# Mutating a nanobody against a bacterial sterol carrier protein

Target, a bacterial sterol carrier protein: MDCRTLFTEMATRFDGTAAGDWQAVFLFLIDGSNGGEFVLRIGGGVCEVTEGRTDDATTTITTSDETWLGIVDGSVNPMTAFMTGKVKVAGNMGDVMKLQDPSLFRRD

Starting nanobody: DVQLVESGGGLVQAGGSLRLSCAASGFTFSDDFMYWGRQAPGKGREWVSGIDPYYGYTAYASSVKGRFTISRDNAKNTLYLQMNNLKPEDTALYYCVKLKMNGEYEVNGLSDFDYWGQGTQVTVSS

Predicted complex (target, then binder):
């Protein structure tokens, strides 16, 4: 599965009411043939995904397409991936943890 | 001030069990990622187990998975590590560690940006 599709679906699952006044700008740098560069902008109860890079990210997440797909489908524990260096984070870890909150990003 | 005080270490026979505790103060314990690290003689520090603050997800190093259980009690500001079926290879100084939850620094692992306690010694005899 292409990571572009995963980020687009993630954005559609966002619950702006649950998010309240949360603001964050994520830059995802996903290597591999199914990866890419993605910006996730959260603010004003809206989550927007665009493709490409930005200079204003508050948090940058760097990983492989295999690792990210595994995190999304539940086959890879995201904490284990972080602890073993398969996911790198620069910025706000609290914001990174909110990406896993089912009240903010619905699991269907 | 962030303070992390480990206890519960000691000398134990191989196959035995110990429960480590970490008393935390100086921060909002319930909001922070907590983990255990260790340092064996002559080796670098390594992570052992972690627990997230929001969902209770846990992770374990492959060398301890199935034998160690991390837990937290937010009412007591206390982190625990239940260590079962201990092996001589588990001999180390065990550290309670909190992850910095916000920062402008790159985090590629745990050692550069985390708060570490003083450690509690675990010695496993054959």
């Amino acid at each position: 599965m292409d990571c572009r599709t995963l980020f687009t679906e993630m954005a559609t699952r966002f619950d702006g009411t649950a998010a309240g006044d949360w603001q964050a700008v994520f830059l995802f740098l996903i290597d591999g043939s199914n990866g890419g560069e993605f910006v996730l902008r959260i603010g004003g109860g809206v989550c927007e995904v665009t493709e490409g890079r930005t200079d204003d990210a508050t948090t940058t997440i760097t990983t492989s397409d295999e690792t990210w797909l595994g995190i999304v489908d539940g086959s890879v524990n995201p904490m284990t991936a972080f602890m073993t260096g398969k996911v790198k984070v620069a910025g706000n870890m609290g914001d990174v943890m909110k990406l896993q909150d089912p009240s903010l990003f619905r699991r269907d | 001030d962030v303070q992390l005080v480990e206890s519960g270490g000691g000398l134990v026979q191989a196959g035995g069990s110990l429960r480590l505790s970490c008393a935390a103060s100086g921060f909002t314990f319930s909001d922070d990622f907590m983990y255990w690290g260790r340092q064996a003689p002559g080796k670098g520090r390594e992570w052992v187990s972690g627990i997230d603050p929001y969902y209770g997800y846990t992770a374990y190093a492959s060398s301890v998975k199935g034998r160690f259980t991390i837990s937290r009690d937010n009412a007591k500001n206390t982190l625990y590590l239940q260590m079962n079926n201990l092996k001589p290879e588990d001999t180390a100084l065990y550290y309670c560690v909190k992850l910095k939850m916000n920062g402008e620094y790159e985090v590629n692992g745990l050692s550069d940006f985390d708060y570490w306690g003083q450690g509690t010694q675990v010695t496993v005899s054959s």

Every structure described here, and every gain, loss or lack of change in binding, was computed rather than measured.

## CDR2 and its neighbors

The first step introduced Y55F/G109P (numbered sequentially along the chain), and predicted binding improved. In CDR2, F55 gave up the tyrosine's hydrogen bond to target D101 but still lay against Q100, D101 and P102, and also reached K98. In CDR3, G109 had only grazed target F82, whereas P109 packed against F82 and M83. Proline adds nonpolar surface and stiffens a loop, which may suit this hydrophobic helix, though neither mutation was tested alone. The pair became the baseline.

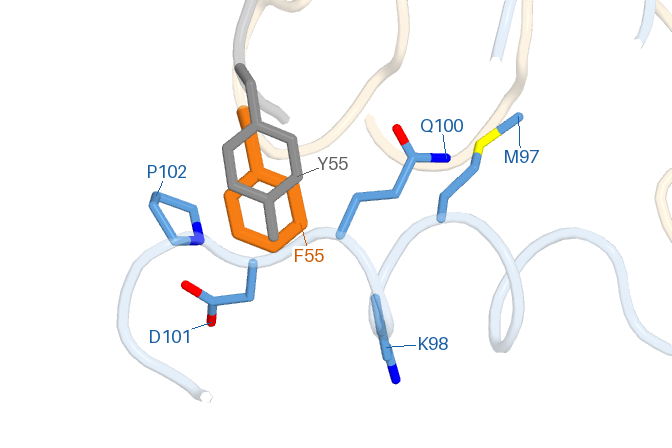
Y55F near target K98, Q100, D101 and P102, with the old side chain in gray, the new one in orange and target residues in blue. These views use one predicted model apiece and draw its polar contacts as dashes; the text goes by what most predictions agree on, which may be fewer bonds.

Introduced into that baseline, Y35F/D52S produced a predicted loss in binding. F35 in CDR1 kept the contact with target M83 and added M79, while S52 in CDR2, like the aspartate, hardly reached M79 or M97. Elsewhere, binder Y54 came away from target M97 and binder M101 stopped packing on M93. These shifts may have outweighed the gains, and the pair was dropped.

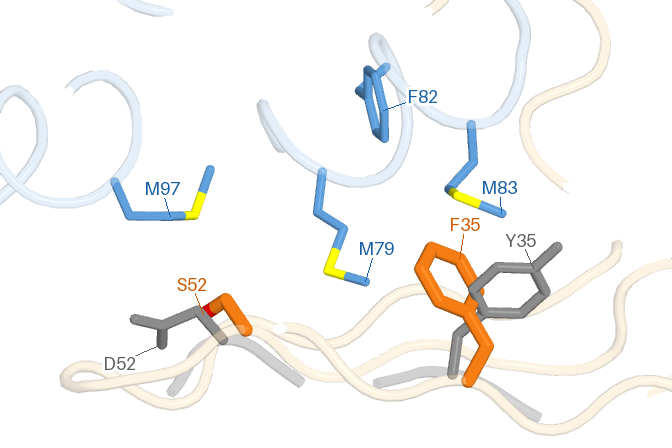
Y35F/D52S beside target M79, F82, M83 and M97.

Y57D/K100N/M101L seemed to diminish affinity sharply in the model. Binder Y57 had packed on target Q100 and hydrogen-bonded to its backbone, but D57 did neither, and N100 lost the lysine's faint contact with target M93. L101 still touched M93, without the methionine's backbone hydrogen bond or its reach to M97. Binder G103 also lost its backbone bond to target G91, so a loosened CDR3 was one plausible cause.

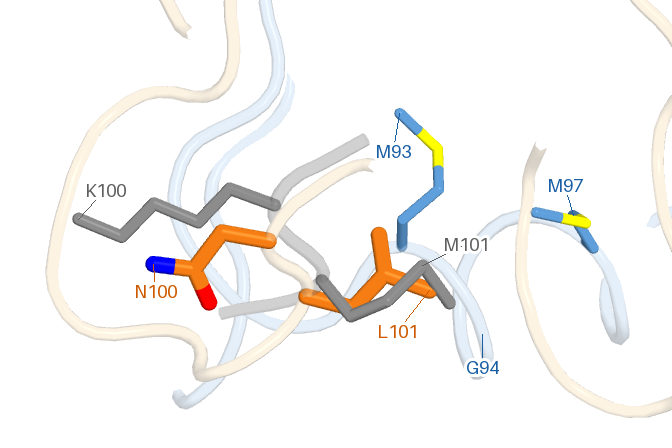
M101L and K100N near target M93, G94 and M97.

Binding-wise, the F55T variant was predicted to be impaired. Threonine made no lasting contact where the ring had covered target K98 and Q100 through P102, and neighboring binder Y57 let go of Q100. A short side chain probably could not span the gap.

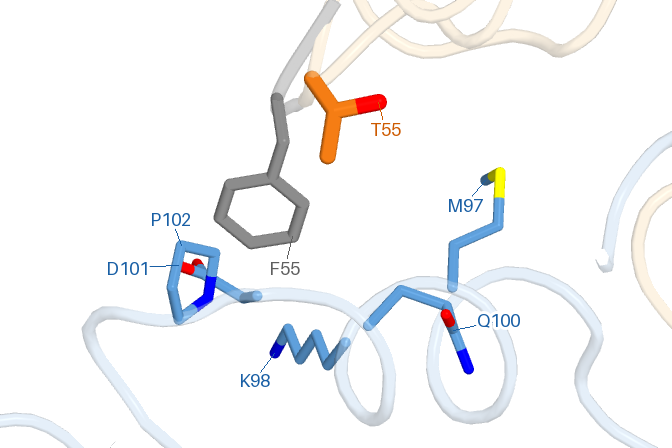
F55T opposite target K98, Q100, D101 and P102.

Y54F/F55I also lowered the baseline's computed affinity. F54 rested on target M97 as the tyrosine had, but I55 retained only Q100 and P102, and binder Y57 lost its hydrogen bond. Together with the threonine result, this suggested that a branched side chain was a poor substitute for a flat ring at 55.

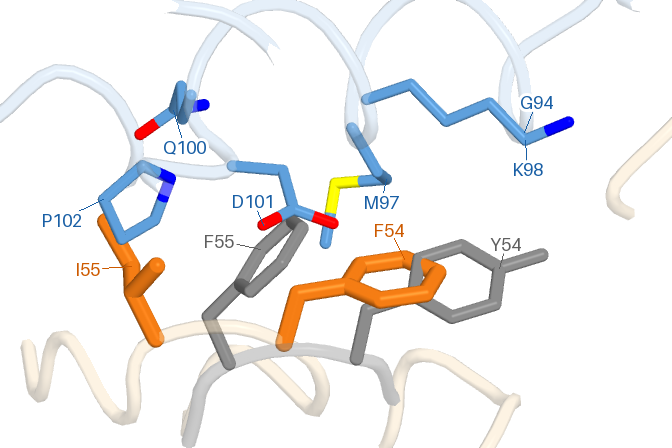
F55I and Y54F alongside target M97, K98, Q100, D101 and P102.

## The methionine-rich patch

Y35D/G103A appeared to weaken modelled binding. D35 still touched target M83, and A103 in CDR3 preserved the backbone bond to target G91, although binder F55 slipped off Q100. The contacts explained little. A charge beside methionine or a more constrained loop could have been responsible.

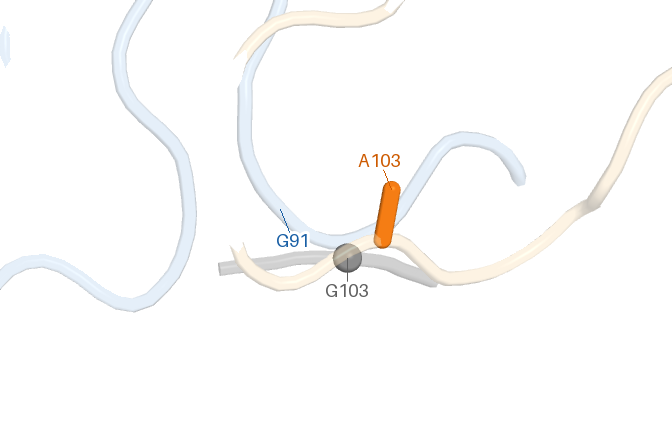
G103A next to target G91.

The F33D variant was predicted to bind far less well. This CDR1 phenylalanine had sat among target M79, M83 and M97. Aspartate lost M83, and the pose shifted, rearranging the contacts of binder Y54 and F55. Replacing a ring with a carboxylate among methionines likely sacrificed hydrophobic packing and buried a charge without a partner.

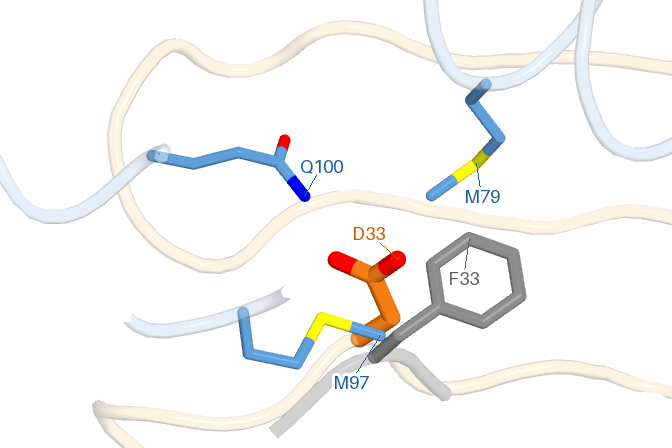
F33D near target M79, M97 and Q100, with the old binder overlaid on the new pose.

Added to the baseline, D52Y produced a computed gain in binding. Where aspartate had only brushed target M79 and M97, tyrosine packed on both and on Q100, to which it also hydrogen-bonded. Binder F33 gained target F82 and M93, though binder Y54 and F55 gave up some packing. The ring apparently filled an underused nonpolar space, with a polar partner at its edge. This variant became the baseline.

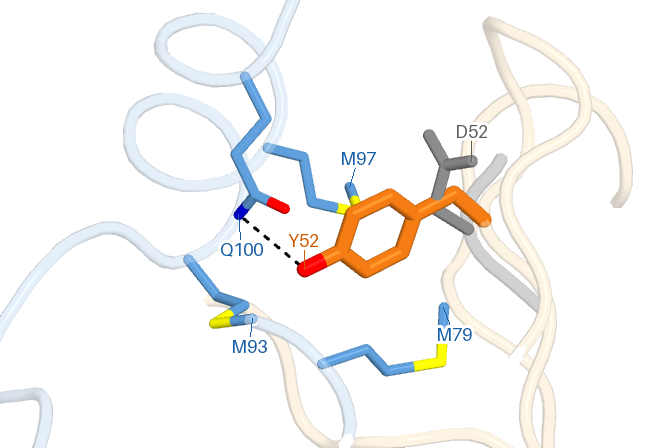
D52Y among target M79, M93, M97 and Q100.

F33L/P53D/V107Q was expected to diminish affinity. L33 kept target M79 and M97 but lost F82, M83 and M93, and D53 in CDR2 abandoned the proline's contact with M97. In CDR3, Q107 kept the backbone bond to target V89 and added packing on F82 and M93, while binder Y52 lost Q100. The CDR3 gains seemingly could not offset the thinner packing elsewhere.

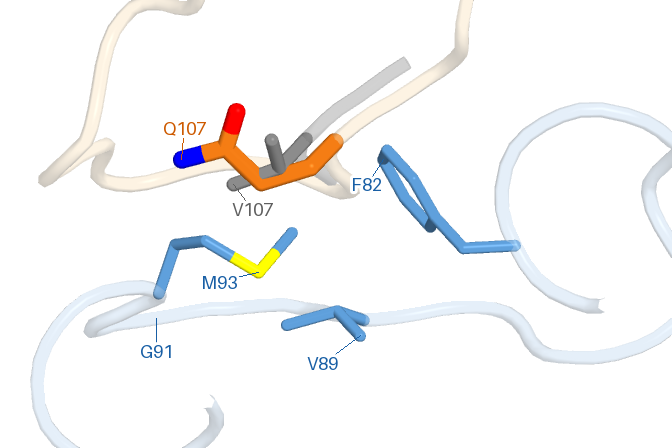
V107Q beside target F82, V89, G91 and M93.

Predicted binding was likewise impaired in the Y35W variant. Tryptophan touched only target M83, just as tyrosine had, while binder F33 lost M93 and binder V107 stopped packing on V89. The larger ring may have disturbed its neighbors without gaining anything itself.

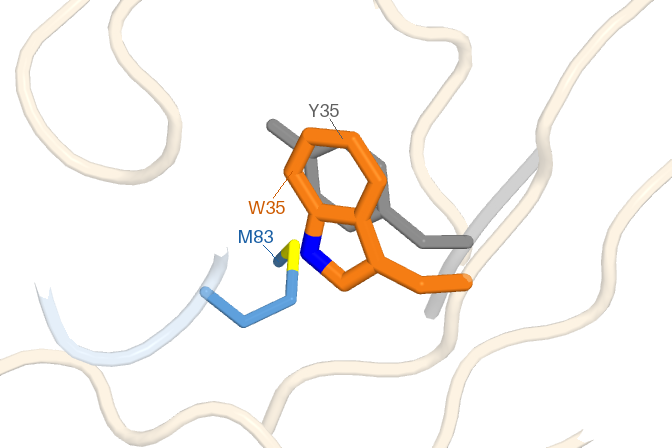
Y35W against target M83.

## The edges of CDR1, CDR2 and CDR3

Introduced into the baseline, Y52D/Y57D/P109G caused a large predicted loss. D52 held only target M79, D57 lost Q100 and P102, and G109 no longer packed on F82 or M83. Binder V107 also lost its backbone bond to target V89. New hydrogen bonds from binder Y54 and N102 apparently could not make up for the missing rings.

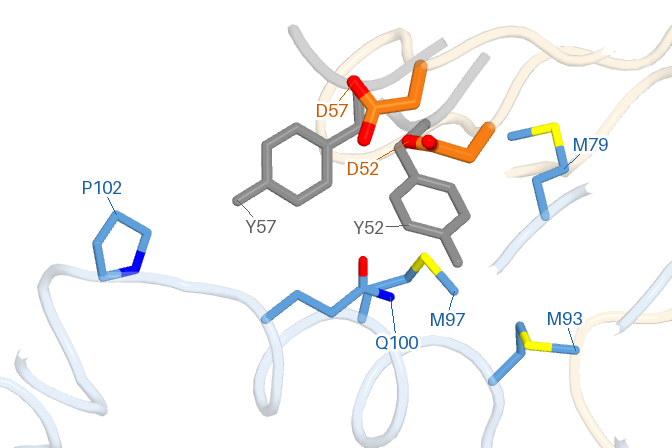
Y52D and Y57D near target M79, M97, Q100 and P102.

D32Y/Y57D seemed to leave computed affinity about intact, and the baseline stayed. Position 32 in CDR1 had no stable target contact with either side chain. D57 traded the tyrosine's contacts with target Q100 and P102 for a salt bridge to target R107, which may have compensated. Y57D was therefore not necessarily the culprit in the earlier combinations.

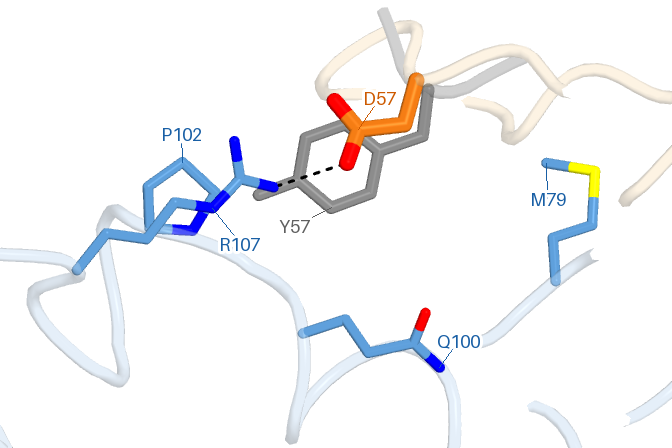
Y57D with target Q100, P102 and R107.

The D31Y/Y105Q/P109R variant was predicted to be severely impaired. Beforehand, D31 in CDR1 had skimmed target M97, Y105 in CDR3 had skimmed A90 and G91, and P109 had packed on F82 and M83. The variant gave no reliable pose, so its contacts could not be read. Arginine might fit that nonpolar surface badly, but this remained a guess.

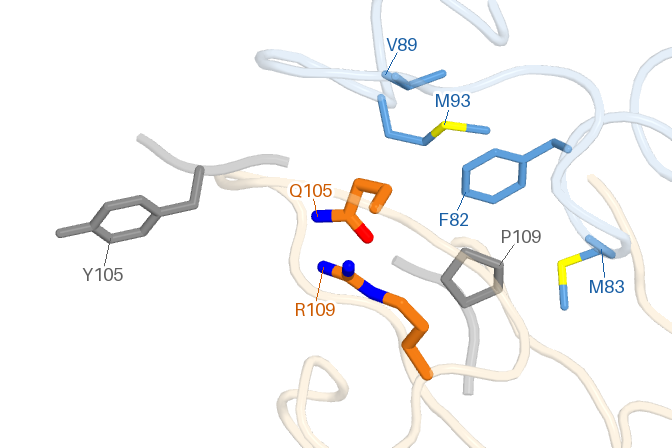
Y105Q and P109R near target F82, M83, V89 and M93, with the variant overlaid on the earlier design's pose.

Y52D/M101E cut the baseline's modelled binding steeply. D52 lost target Q100 and scarcely reached M79 or M97. E101 left the interface, giving up the methionine's packing on target M93 and M97 and its backbone bond to M93, and binder V107 detached from V89. Both mutations offered acids to a methionine-rich surface, probably a poor match.

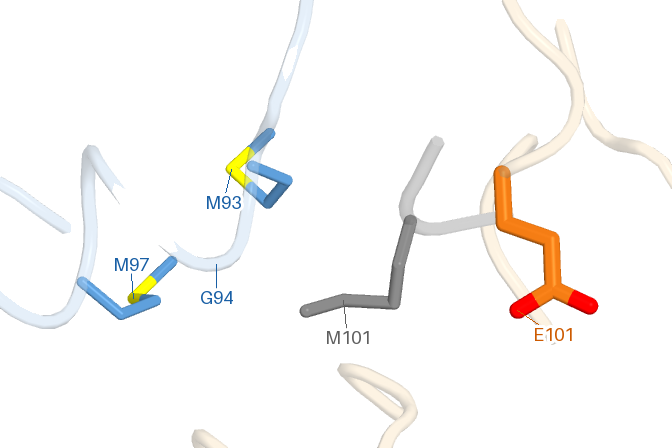
M101E opposite target M93, G94 and M97.

D31K appeared to leave predicted affinity essentially as it was and was not kept. Both side chains merely grazed target M97, so the charge reversal probably lay too far out to matter.

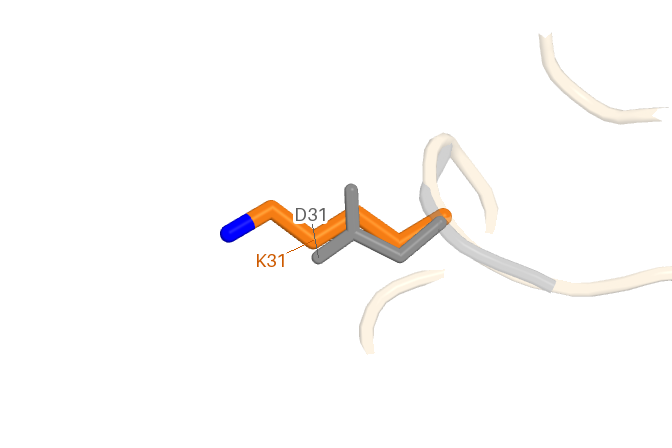
D31K, with no target residue close enough to be drawn.

Binding-wise, the F55N variant fared far worse in the predictions. Asparagine lost the ring's packing on target D101 and P102, and binder E106 came away from target K88. Even with Y52 in place, position 55 seemed to need an aromatic side chain.

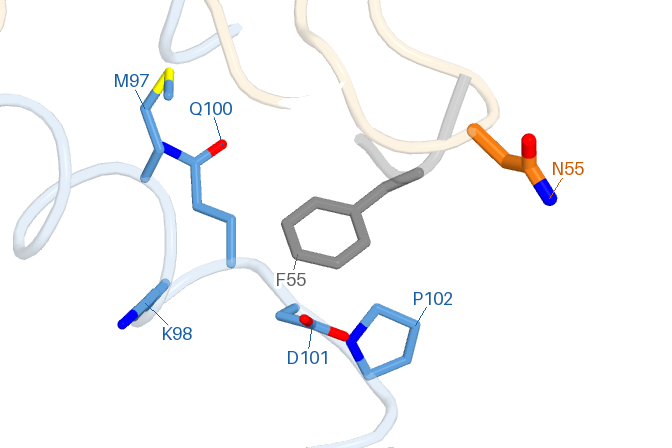
F55N facing target Q100, D101 and P102.

Introduced into the baseline, N102D/L110G produced a predicted gain and was carried forward. In CDR3, D102 stayed at the fringe of target G91 and N92, as asparagine had, and position 110 made no steady contact before or after. Framework W47 even lost its packing on target T80. The contacts did not account for the gain.

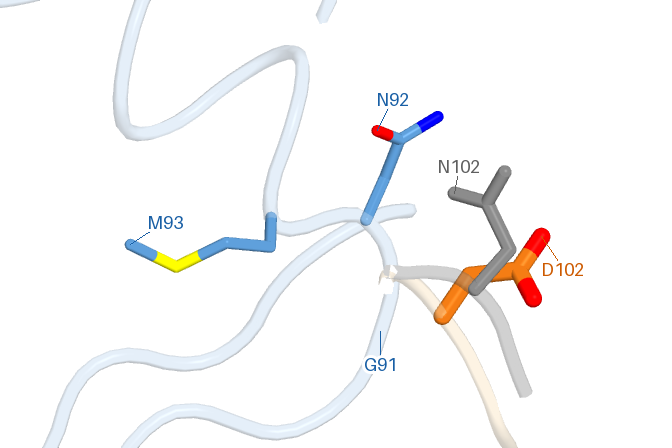
N102D near target G91, N92 and M93.

D32S/F55Y/N108K seemed to enhance modelled affinity and became the baseline. The restored Y55 packed on target D101 and P102 just as phenylalanine had, while position 32 and CDR3 position 108 remained without stable contacts. Again, the contacts offered no explanation.

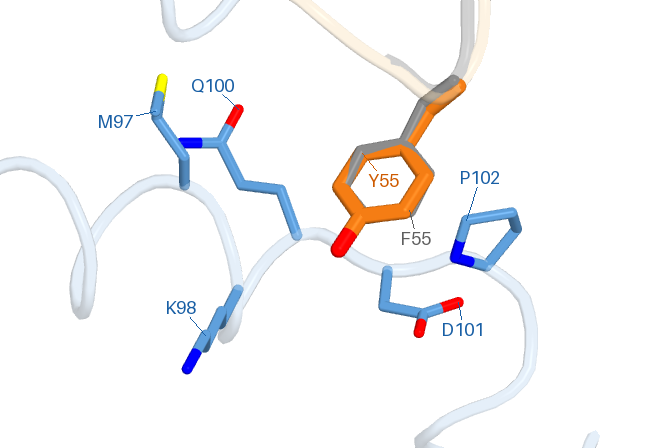
F55Y beside target Q100, D101 and P102.

## The whole interface

This last baseline was the best design overall, with a confidently modelled interface and far better predicted binding than the start. Its net mutations were D32S/D52Y/N102D/N108K/G109P/L110G.

Final nanobody: DVQLVESGGGLVQAGGSLRLSCAASGFTFSDSFMYWGRQAPGKGREWVSGIYPYYGYTAYASSVKGRFTISRDNAKNTLYLQMNNLKPEDTALYYCVKLKMDGEYEVKPGSDFDYWGQGTQVTVSS

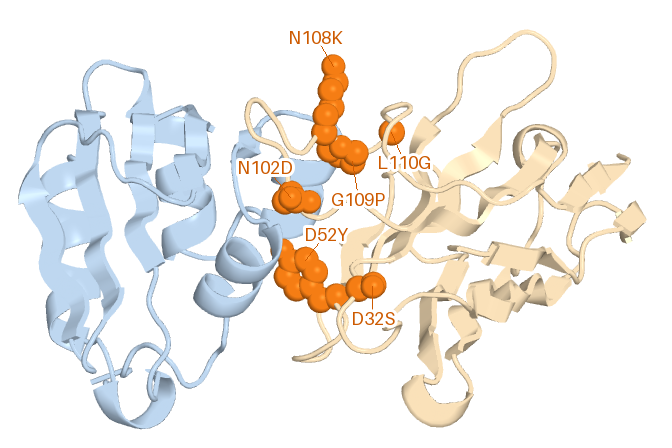
The final complex, with the target in pale blue, the binder in pale orange and side chains that differ from the start as orange spheres.

The predictions favored hydrophobic cover for the target's M79, F82, M83, M93 and M97, supplied chiefly by binder F33, Y52, L99, M101 and P109, with Y35 and W47 on M83. Tyrosine at 52 was the only improvement traced to a single mutation, combining packing with a hydrogen bond to target Q100. Binder position 55 called for phenylalanine or tyrosine against target D101 and P102. The favored designs also kept backbone hydrogen bonds from binder M101, G103 and V107 to target M93, G91 and V89, respectively.

The predictions argued against acids facing the methionines, most clearly at binder position 33, against short polar side chains at 55, and against extra bulk at 35, where no tested variant matched tyrosine. Charge was better tolerated at the periphery, at binder positions 31, 102 and 108, and at 57 when it found target R107.